# Mutations in a nanobody against PdeM

The target is the ligase-associated DNA damage response endonuclease PdeM from Rhodospirillales.

Target sequence: MNPAPFHIAGERVMLDPAGVLYWPAAKLLAVADLHLEKGSASARRGALVPPWDSRMTLDRLVQRVGFWRPDIVVALGDSFHDRDGPARLPTAEADRLRRIAAAARLFWVLGNHDPVPPAGLPGEHGETFQLGPLAFRHESHGRRPLPRDEAERAEICGHHHPKAKITTRGGTISRPCFVADAGRMIMPAFGAYTGGLDVLHPAISGLFPRGGRAFLLGSERLFSFGLAEIRAASS

Starting nanobody, numbered sequentially along the chain: DVQLQESGGGLVQAGGSLRLSCAASGSIDDFIAVGWWRQAPGKEREFVARIRPDGRTYLADSVKGRFTISIDSAENTLALQMNRLKPEDTAVYYCFAVGDELYWGQGTQVTVSS

The predicted pose of the binder on its target:
């Protein structure tokens, strides 16, 4: 794993190939769109999705928390696939979240639709987590306006599950990515079995009218491309 | 398997002080964090304080300025110094350690009389 630095609002953050963001000055780890219990929700409706998806997702999260050793962990909303997901979470997986909350301040950012805090699980909650110049929210204020702290200079968001296409020797593939400019970042979805939206789709590209960069998740490192570069290659 | 043993609980008058101690079977320096939770009668368990081996601490707002958490690496013990105790601090205090799992002690009773 070879994390890459990025500067936003005068702050240095580390983009992790596993799809998390670490902010060294704050010792803060951010993760977007966990979608825990998606498999069990789908199985109850007869879908063919493995029921152990939360274990796989939390295994990955625990590994990155162990690596970065943050003081603060922020989950950027859509942490459970549905509102009954916390009740379906196996005790072993709930205990892993309790372990994270014992080692770090855990904050659940609530989504843009009347979502409830995860019942029976530890942590604080709110619509936005503000620290210094950075605001952590589920959806960009450019799409869903929320009250803003006067100290805010940039936002870190999830929601859109951004993906970008790259050309490889074997053809074109689509990869989860971070998308960012000087004042806004959208994080890739962390959860298993998540769909995604291409960075050129207007719902994402409209948030970066002056351009920006995509940081595509590789197995060992990130691959960086300008949004204008990606757009030109697709035409 | 990690074993944690609390000591130092008891009865104290409001405004008084107590020092809780926690001995661990493994090296405290090998954990991600160690600390204290408490549970008052009829209430859910509440975070009190944690400390990392590098000395970084975090305390709940309800105890900031009154409680101090520390590690003695030479004695391999965790301590909670509780000053200016209030009746609201009455609870069973549990030592915890974060390693490959979350480990708990059996708890020690603290009772603060008015």
């Amino acid at each position: 794993m070879n994390p890459a630095p990025f500067h936003i609002a005068g702050e240095r953050v580390m983009l992790d190939p596993a799809g998390v963001l670490y902010w060294p000055a704050a010792k803060l780890l951010a993760v977007a769109d966990l979608h825990l219990e998606k498999g069990s929700a789908s199985a109850r409706r007869g879908a063919l999705v493995p029921p152990w998806d939360s274990r796989m997702t939390l295994d990955r999260l625990v590994q990155r928390v162990g690596f970065w050793r943050p003081d603060i962990v922020v989950a950027l909303g859509d942490s459970f696939h549905d509102r009954d997901g916390p009740a379906r979470l196996p005790t072993a997986e709930a205990d892993r979240l309790r372990r994270i909350a014992a080692a770090a301040r855990l904050f659940w950012v609530l989504g843009n639709h009347d979502p409830v805090p995860p019942a029976g699980l530890p942590g604080e909650h709110g619509e936005t987590f503000q620290l210094g110049p950075l605001a952590f929210r589920h959806e960009s204020h450019g799409r869903r306006p929320l009250p803003r702290d006067e100290a805010e200079r940039a936002e870190i968001c999830g929601h859109h599950h951004p993906k970008a296409k790259i050309t490889t020797r074997g053809g074109t593939i689509s990869r989860p990515c971070f998308v960012a400019d000087a004042g806004r970042m959208i994080m890739p979805a962390f959860g298993a079995y998540t769909g995604g939206l291409d960075v050129l789709h207007p719902a994402i590209s409209g948030l970066f009218p002056r351009g920006g960069r995509a940081f595509l998740l590789g197995s060992e490192r990130l691959f960086s491309f300008g949004l204008a570069e990606i757009r030109a290659a697709s035409s | 398997d990690v074993q944690l043993q609390e000591s130092g609980g008891g009865l104290v008058q409001a405004g008084g002080s107590l020092r809780l101690s926690c001995a661990a079977s493994g090296s405290i320096d090998d954990f991600i964090a160690v600390g204290w939770w408490r549970q008052a009668p009829g209430k859910e368990r509440e975070f009190v304080a944690r400390i990392r081996p590098d000395g970084r601490t975090y305390l709940a707002d309800s105890v900031k300025g009154r409680f101090t958490i520390s590690i003695d690496s030479a004695e391999n013990t965790l301590a909670l110094q509780m000053n200016r105790l209030k009746p609201e601090d009455t609870a069973v205090y549990y030592c915890f350690a974060v390693g490959d799992e979350l480990y708990w002690g059996q708890g020690t009773q603290v009772t603060v009389s008015s």

All structures and binding outcomes here are predictions from a computer model, not measurements.

1. What happens when the binder's Leu102, in CDR3, is mutated to Phe? Predicted affinity decreases sharply. Leu102 rests against the target's helical residues Arg98, Arg99 and Ala102, whereas the mutant has no reliable binding position. The larger, flat ring may fit this surface poorly. The starting design remains the parent.

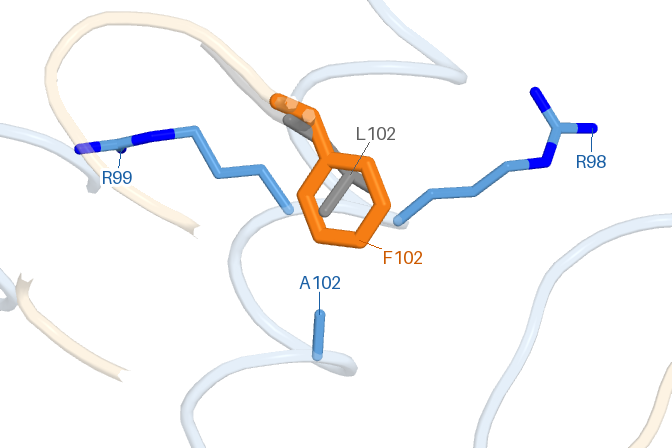
Binder Leu102 to Phe beside target Arg98, Arg99 and Ala102, with the old side chain gray, the new one orange and target residues blue. The close-ups each come from a single predicted structure, whose polar contacts are dashed; only those that persist from model to model count as bonds in the text.

2. How does the binder respond to Arg50 to Tyr, in CDR2, together with Leu102 to Ala? It is predicted to bind far more weakly. In the parent, Arg50 lies against the target's Ala103 and Ala104 and hydrogen-bonds to the Ala103 backbone. The mutant cannot be placed with confidence, and either mutation, or both, could be responsible.

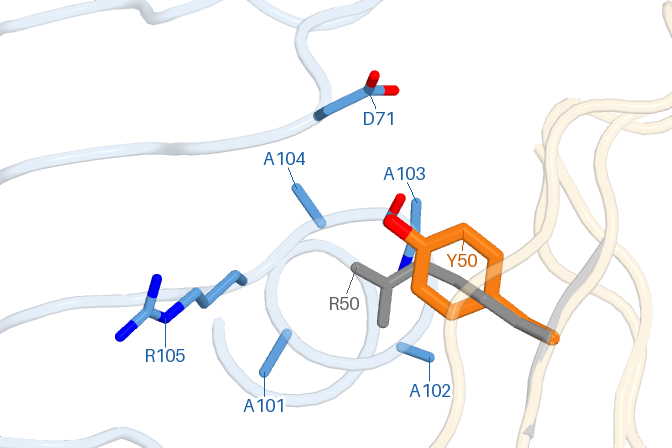
Binder Arg50 to Tyr, with target Asp71 and Ala101 through Arg105.

3. What does Leu102 to Ile do to the binder? Predicted affinity drops steeply. Leucine's packing on the target helix gives way to an uncertain pose. Isoleucine is the same size and also hydrophobic, but branches nearer the backbone, so shape appears to matter here.

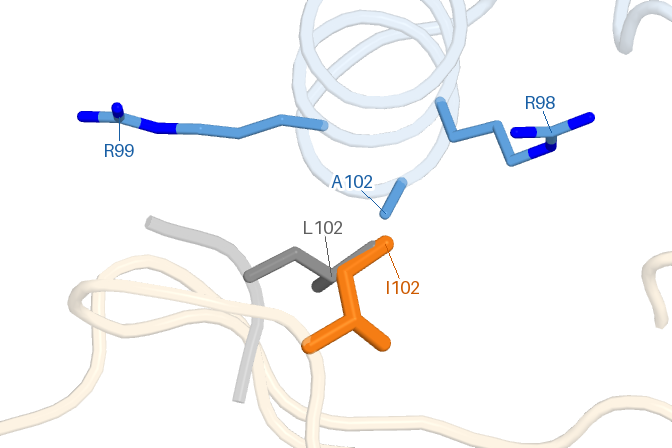
Binder Leu102 to Ile, with target Arg98, Arg99 and Ala102.

4. How does Gly99 to Asn, in the binder's CDR3, fare? This mutant is predicted to bind more tightly and becomes the parent. Gly99 makes a backbone hydrogen bond to the target's Arg99, while Asn99 has no lasting target contact. Elsewhere, the binder's Tyr58 gains a hydrogen bond to the target's Arg105. The benefit may be indirect, perhaps because replacing a flexible glycine changes how the loop sits.

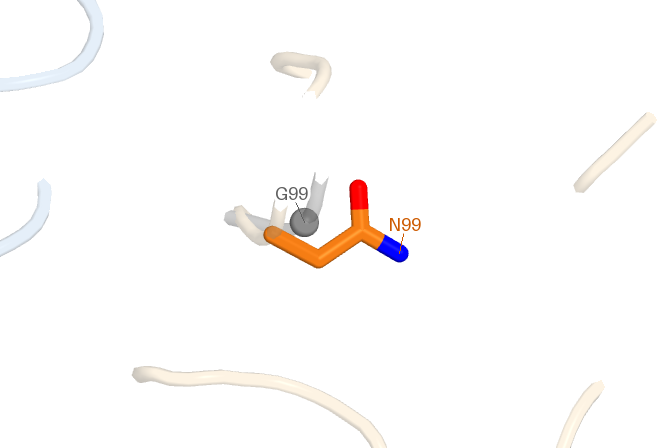
Binder Gly99 to Asn, with no target residue near enough to draw.

5. With Asn99 in place, what follows from the binder mutation Leu102 to Phe? There is a large decrease in predicted affinity. Leucine still meets the target's Arg98, Arg99 and Ala102 in the parent, and the ring again leaves the complex without a dependable arrangement.

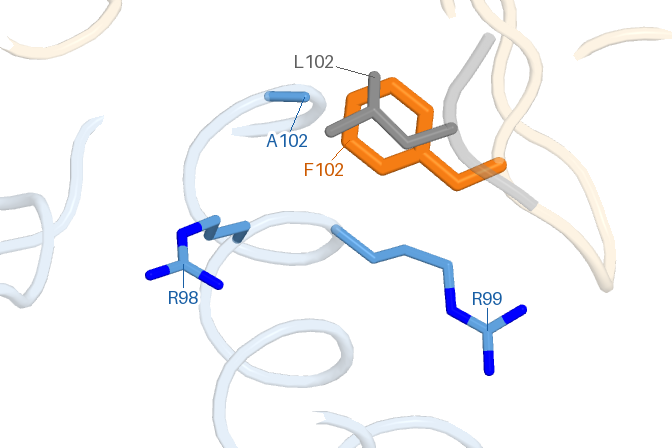
Binder Leu102 to Phe, with target Arg98, Arg99 and Ala102.

6. What is the effect of Glu101 to Trp in the binder's CDR3? The mutant is predicted to bind more weakly. Glu101 forms a salt bridge with the target's Arg99, which tryptophan only grazes. So little contact probably cannot repay the loss of a charge pair, and Glu101 stays.

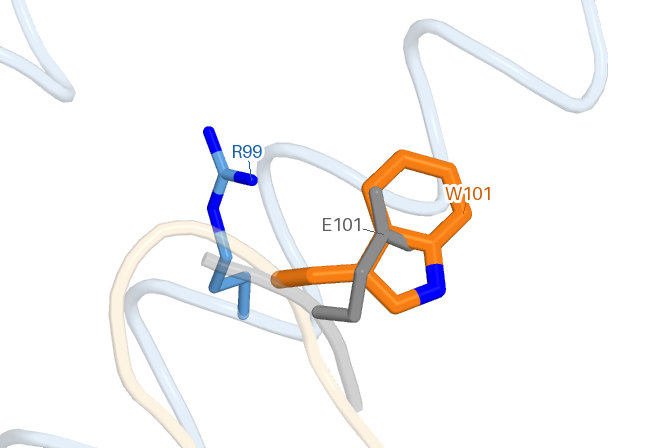
Binder Glu101 to Trp, with target Arg99.

7. What if the binder's Arg50 is mutated to Ser? Predicted affinity decreases greatly. The long arginine side chain lies against the target's Ala103 and Ala104, and with serine no convincing pose emerges. Serine is probably too short to reach these small residues.

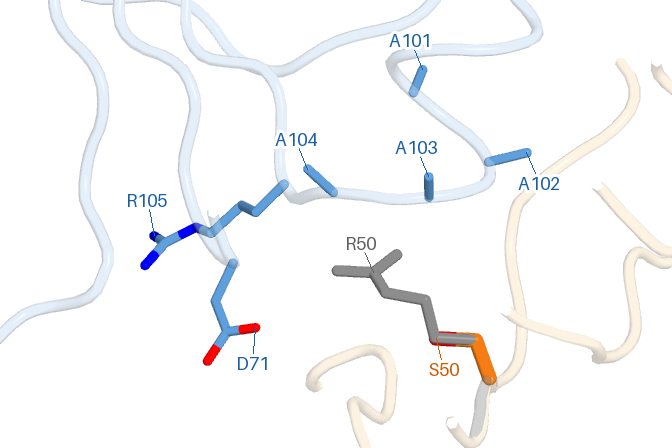
Binder Arg50 to Ser, with target Asp71 and Ala101 through Arg105.

8. How does Arg52 to Lys, in the binder's CDR2, compare with the parent? Predicted affinity increases, and Lys52 is carried forward. Arg52 forms a salt bridge with the target's Asp71 and hydrogen-bonds to the target backbone at Pro70 and Ala103. Lysine keeps the salt bridge and the Ala103 bond. The contacts alone do not explain the gain, though lysine's smaller charged tip may fit more easily.

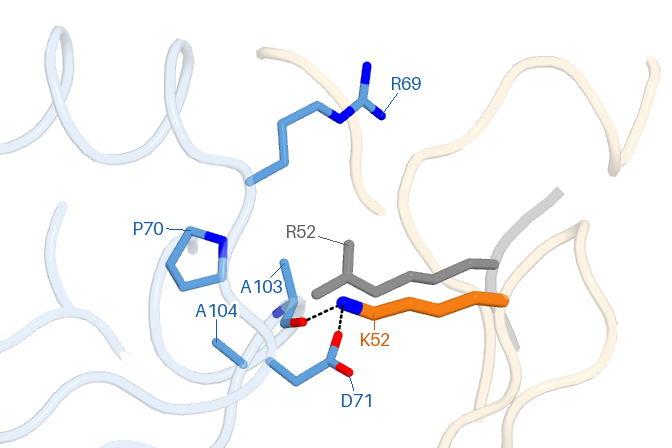
Binder Arg52 to Lys, with target Arg69, Pro70, Asp71, Ala103 and Ala104.

9. In the binder carrying Lys52, what does Leu102 to Phe do? The mutant is predicted to bind much more weakly. Leucine's contacts with the target's Arg98, Arg99 and Ala102 are replaced by no clear binding mode, so the CDR2 change does not seem to make room for a ring.

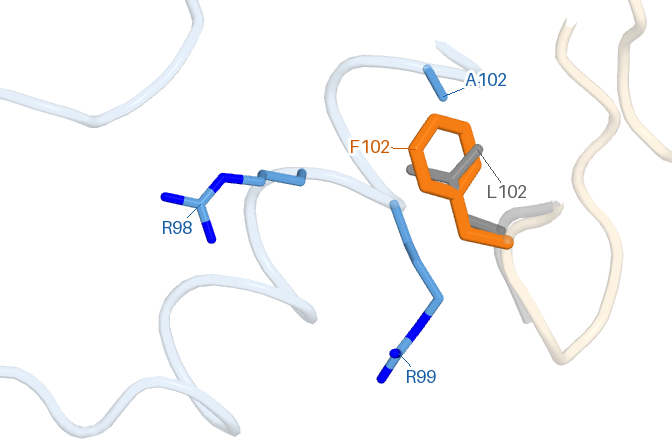
Binder Leu102 to Phe, with target Arg98, Arg99 and Ala102.

10. What comes of Val98 to Asp in the binder's CDR3? Predicted affinity falls a long way. Valine nestles against the target's Arg99, Ala102 and Ala103, while the mutant's position is uncertain. Despite the nearby arginine, shielding a carboxylate from water against alanine methyl groups is likely to be costly.

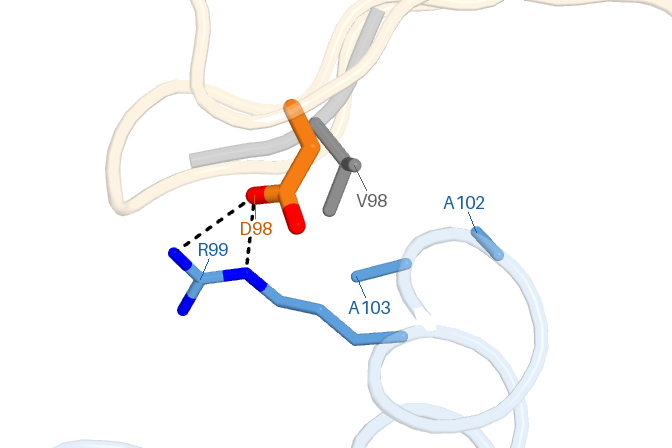
Binder Val98 to Asp, with target Arg99, Ala102 and Ala103.

11. How does the binder fare with Leu102 to Asn? Much weaker binding is predicted, with no trustworthy pose. Asparagine branches at the same point as leucine but is polar. Packing against the target's Ala102, and presumably the hydrocarbon stems of its Arg98 and Arg99, seems to need a nonpolar side chain.

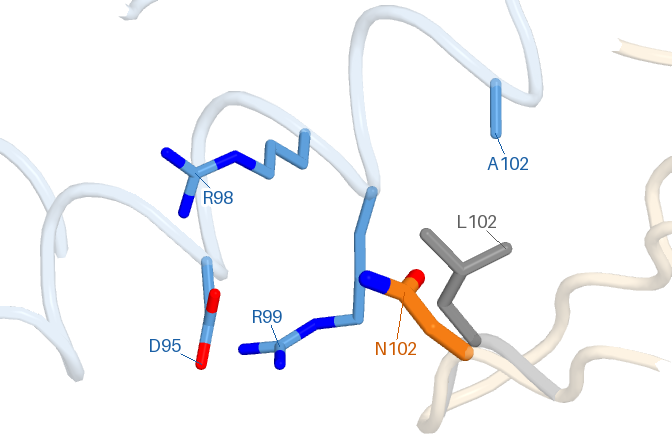
Binder Leu102 to Asn, with target Asp95, Arg98, Arg99 and Ala102.

12. What happens with Tyr58 to Trp in the binder's CDR2? The mutant is predicted to bind more tightly and takes over as parent. Tyr58 leans on the target's Arg105 and hydrogen-bonds to both Arg105 and Glu124. Trp58 gives these up and lies against the target's Asp71, the salt-bridge partner of the binder's Lys52 and Arg56. Its broad ring may help by sheltering those charge pairs from water.

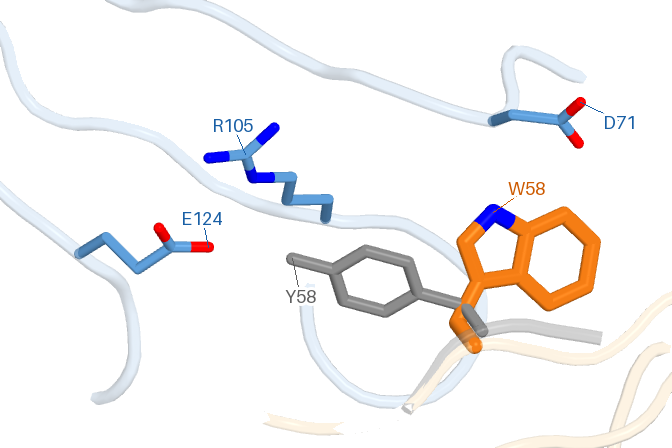
Binder Tyr58 to Trp, with target Asp71, Arg105 and Glu124.

13. What does the binder mutation Arg50 to Tyr do by itself? It sharply decreases predicted affinity. In this parent, Arg50 hydrogen-bonds to the target backbone at Ala101 and Ala102 and presses against Ala103 and Ala104. The mutant finds no reliable placement. A rigid ring with one hydroxyl probably cannot replace arginine's flexible reach and multiple hydrogen-bond donors.

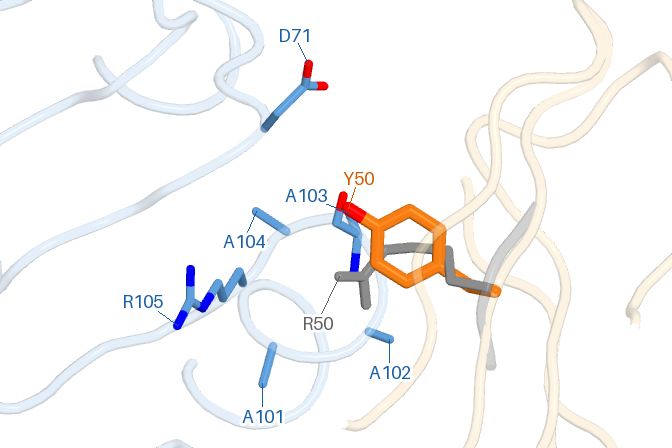
Binder Arg50 to Tyr, with target Asp71 and Ala101 through Arg105.

14. Now that the binder has Trp58, how does Leu102 to Phe turn out? Once again, the mutant is predicted to bind far more weakly. The parent's leucine sits on the target's Arg98, Arg99 and Ala102, and the mutant's pose is unresolved. The same result across different parents suggests a local problem of fit.

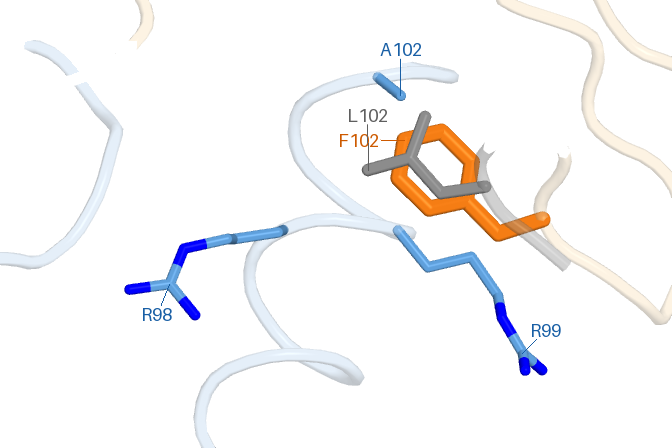
Binder Leu102 to Phe, with target Arg98, Arg99 and Ala102.

15. What results from pairing Arg56 to Lys with Trp58 to Tyr in the binder's CDR2? Predicted affinity decreases greatly, and neither is kept. Lys56 preserves the salt bridge to the target's Asp71, while Tyr58 trades tryptophan's packing on Asp71 for its earlier contacts with the target's Arg105 and Glu124. The binder's Ile32 also gains contact with the target's Arg69. These contacts do not explain so large a loss. Giving up Trp58 probably contributes, and Lys56 may as well.

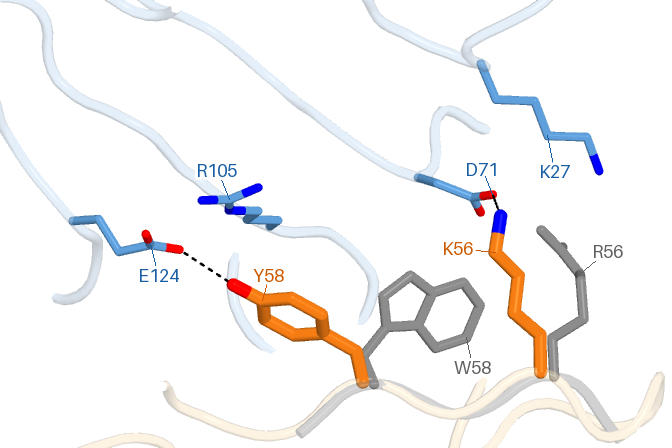
Binder Arg56 to Lys and Trp58 to Tyr, with target Lys27, Asp71, Arg105 and Glu124.

16. How do Phe96 to Thr and Asp100 to Phe, both in the binder's CDR3, act together? Predicted affinity increases, making this mutant the parent. Thr96 loses phenylalanine's contact with the target's Ala102, and position 100 keeps its backbone hydrogen bond to the target's Arg99. In the binder's framework, Trp37 now meets the target's Arg98 and Ala102, and Glu44 forms a salt bridge with the target's Arg88. The nanobody may settle differently, but neither mutation can be credited alone.

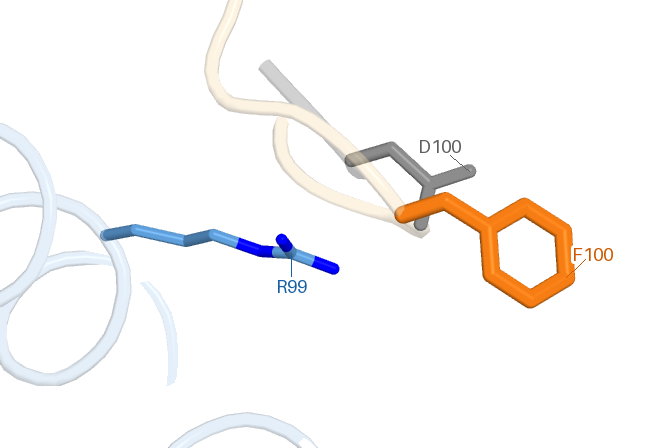
Binder Asp100 to Phe, with target Arg99.

17. What is the effect of Ala33 to Trp in the binder's CDR1? The mutant is predicted to bind much more weakly, so the parent stands. Ala33 only brushes the target's Ala102 and Ala103, and with tryptophan no well-defined complex emerges. Light contact need not mean spare room, and the large ring probably crowds the interface.

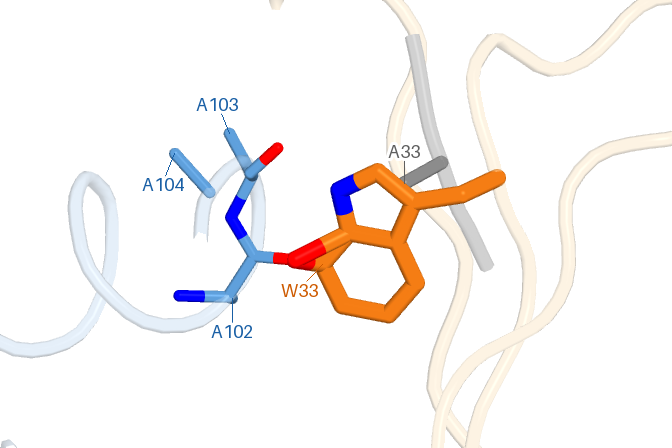
Binder Ala33 to Trp, with target Ala102, Ala103 and Ala104.

The best design is mutant 16, which is predicted to bind far more tightly than the starting nanobody, with a confidently modelled interface. It carries Arg52 to Lys, Tyr58 to Trp, Phe96 to Thr, Gly99 to Asn and Asp100 to Phe.

Final sequence: DVQLQESGGGLVQAGGSLRLSCAASGSIDDFIAVGWWRQAPGKEREFVARIKPDGRTWLADSVKGRFTISIDSAENTLALQMNRLKPEDTAVYYCTAVNFELYWGQGTQVTVSS

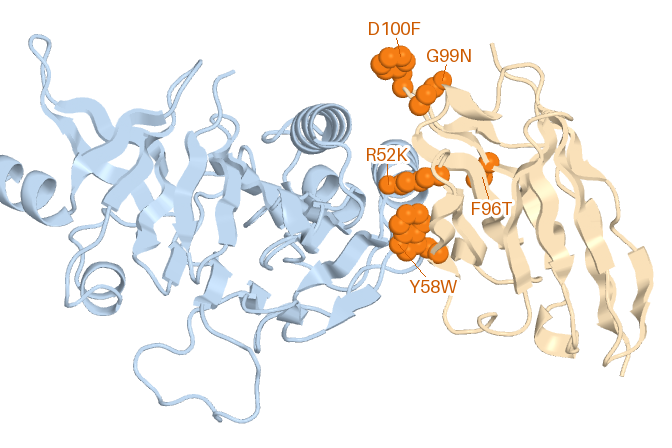
The whole final complex, with the target pale blue, the binder pale orange and side chains that differ from the start as orange spheres.

The predictions favor a binder that covers the target helix around Arg98, Arg99, Ala102 and Ala103 with closely fitting nonpolar side chains: leucine at binder position 102, valine at 98 and the framework's Trp37. They also favor long, positively charged side chains where that helix ends. The binder's Arg50 hydrogen-bonds to the backbone of the target's alanine stretch, while its Lys52 bonds to the target backbone at Pro70 and Ala103 in the final complex. The target's Asp71 pairs with the binder's Lys52 and Arg56, with tryptophan preferred to tyrosine alongside at position 58.

Around this core, the favored binder has acidic residues for the target's arginines: Glu44 for Arg88, and Glu101, which pairs with Arg99 in an earlier parent. It also carries Asn99 and the combination of Thr96 and Phe100, whose benefits seem indirect.

The predictions argue against Phe, Ile or Asn at binder position 102, Ser or Tyr at 50, Asp at 98, Trp at 33 or 101, and Lys56 combined with Tyr58.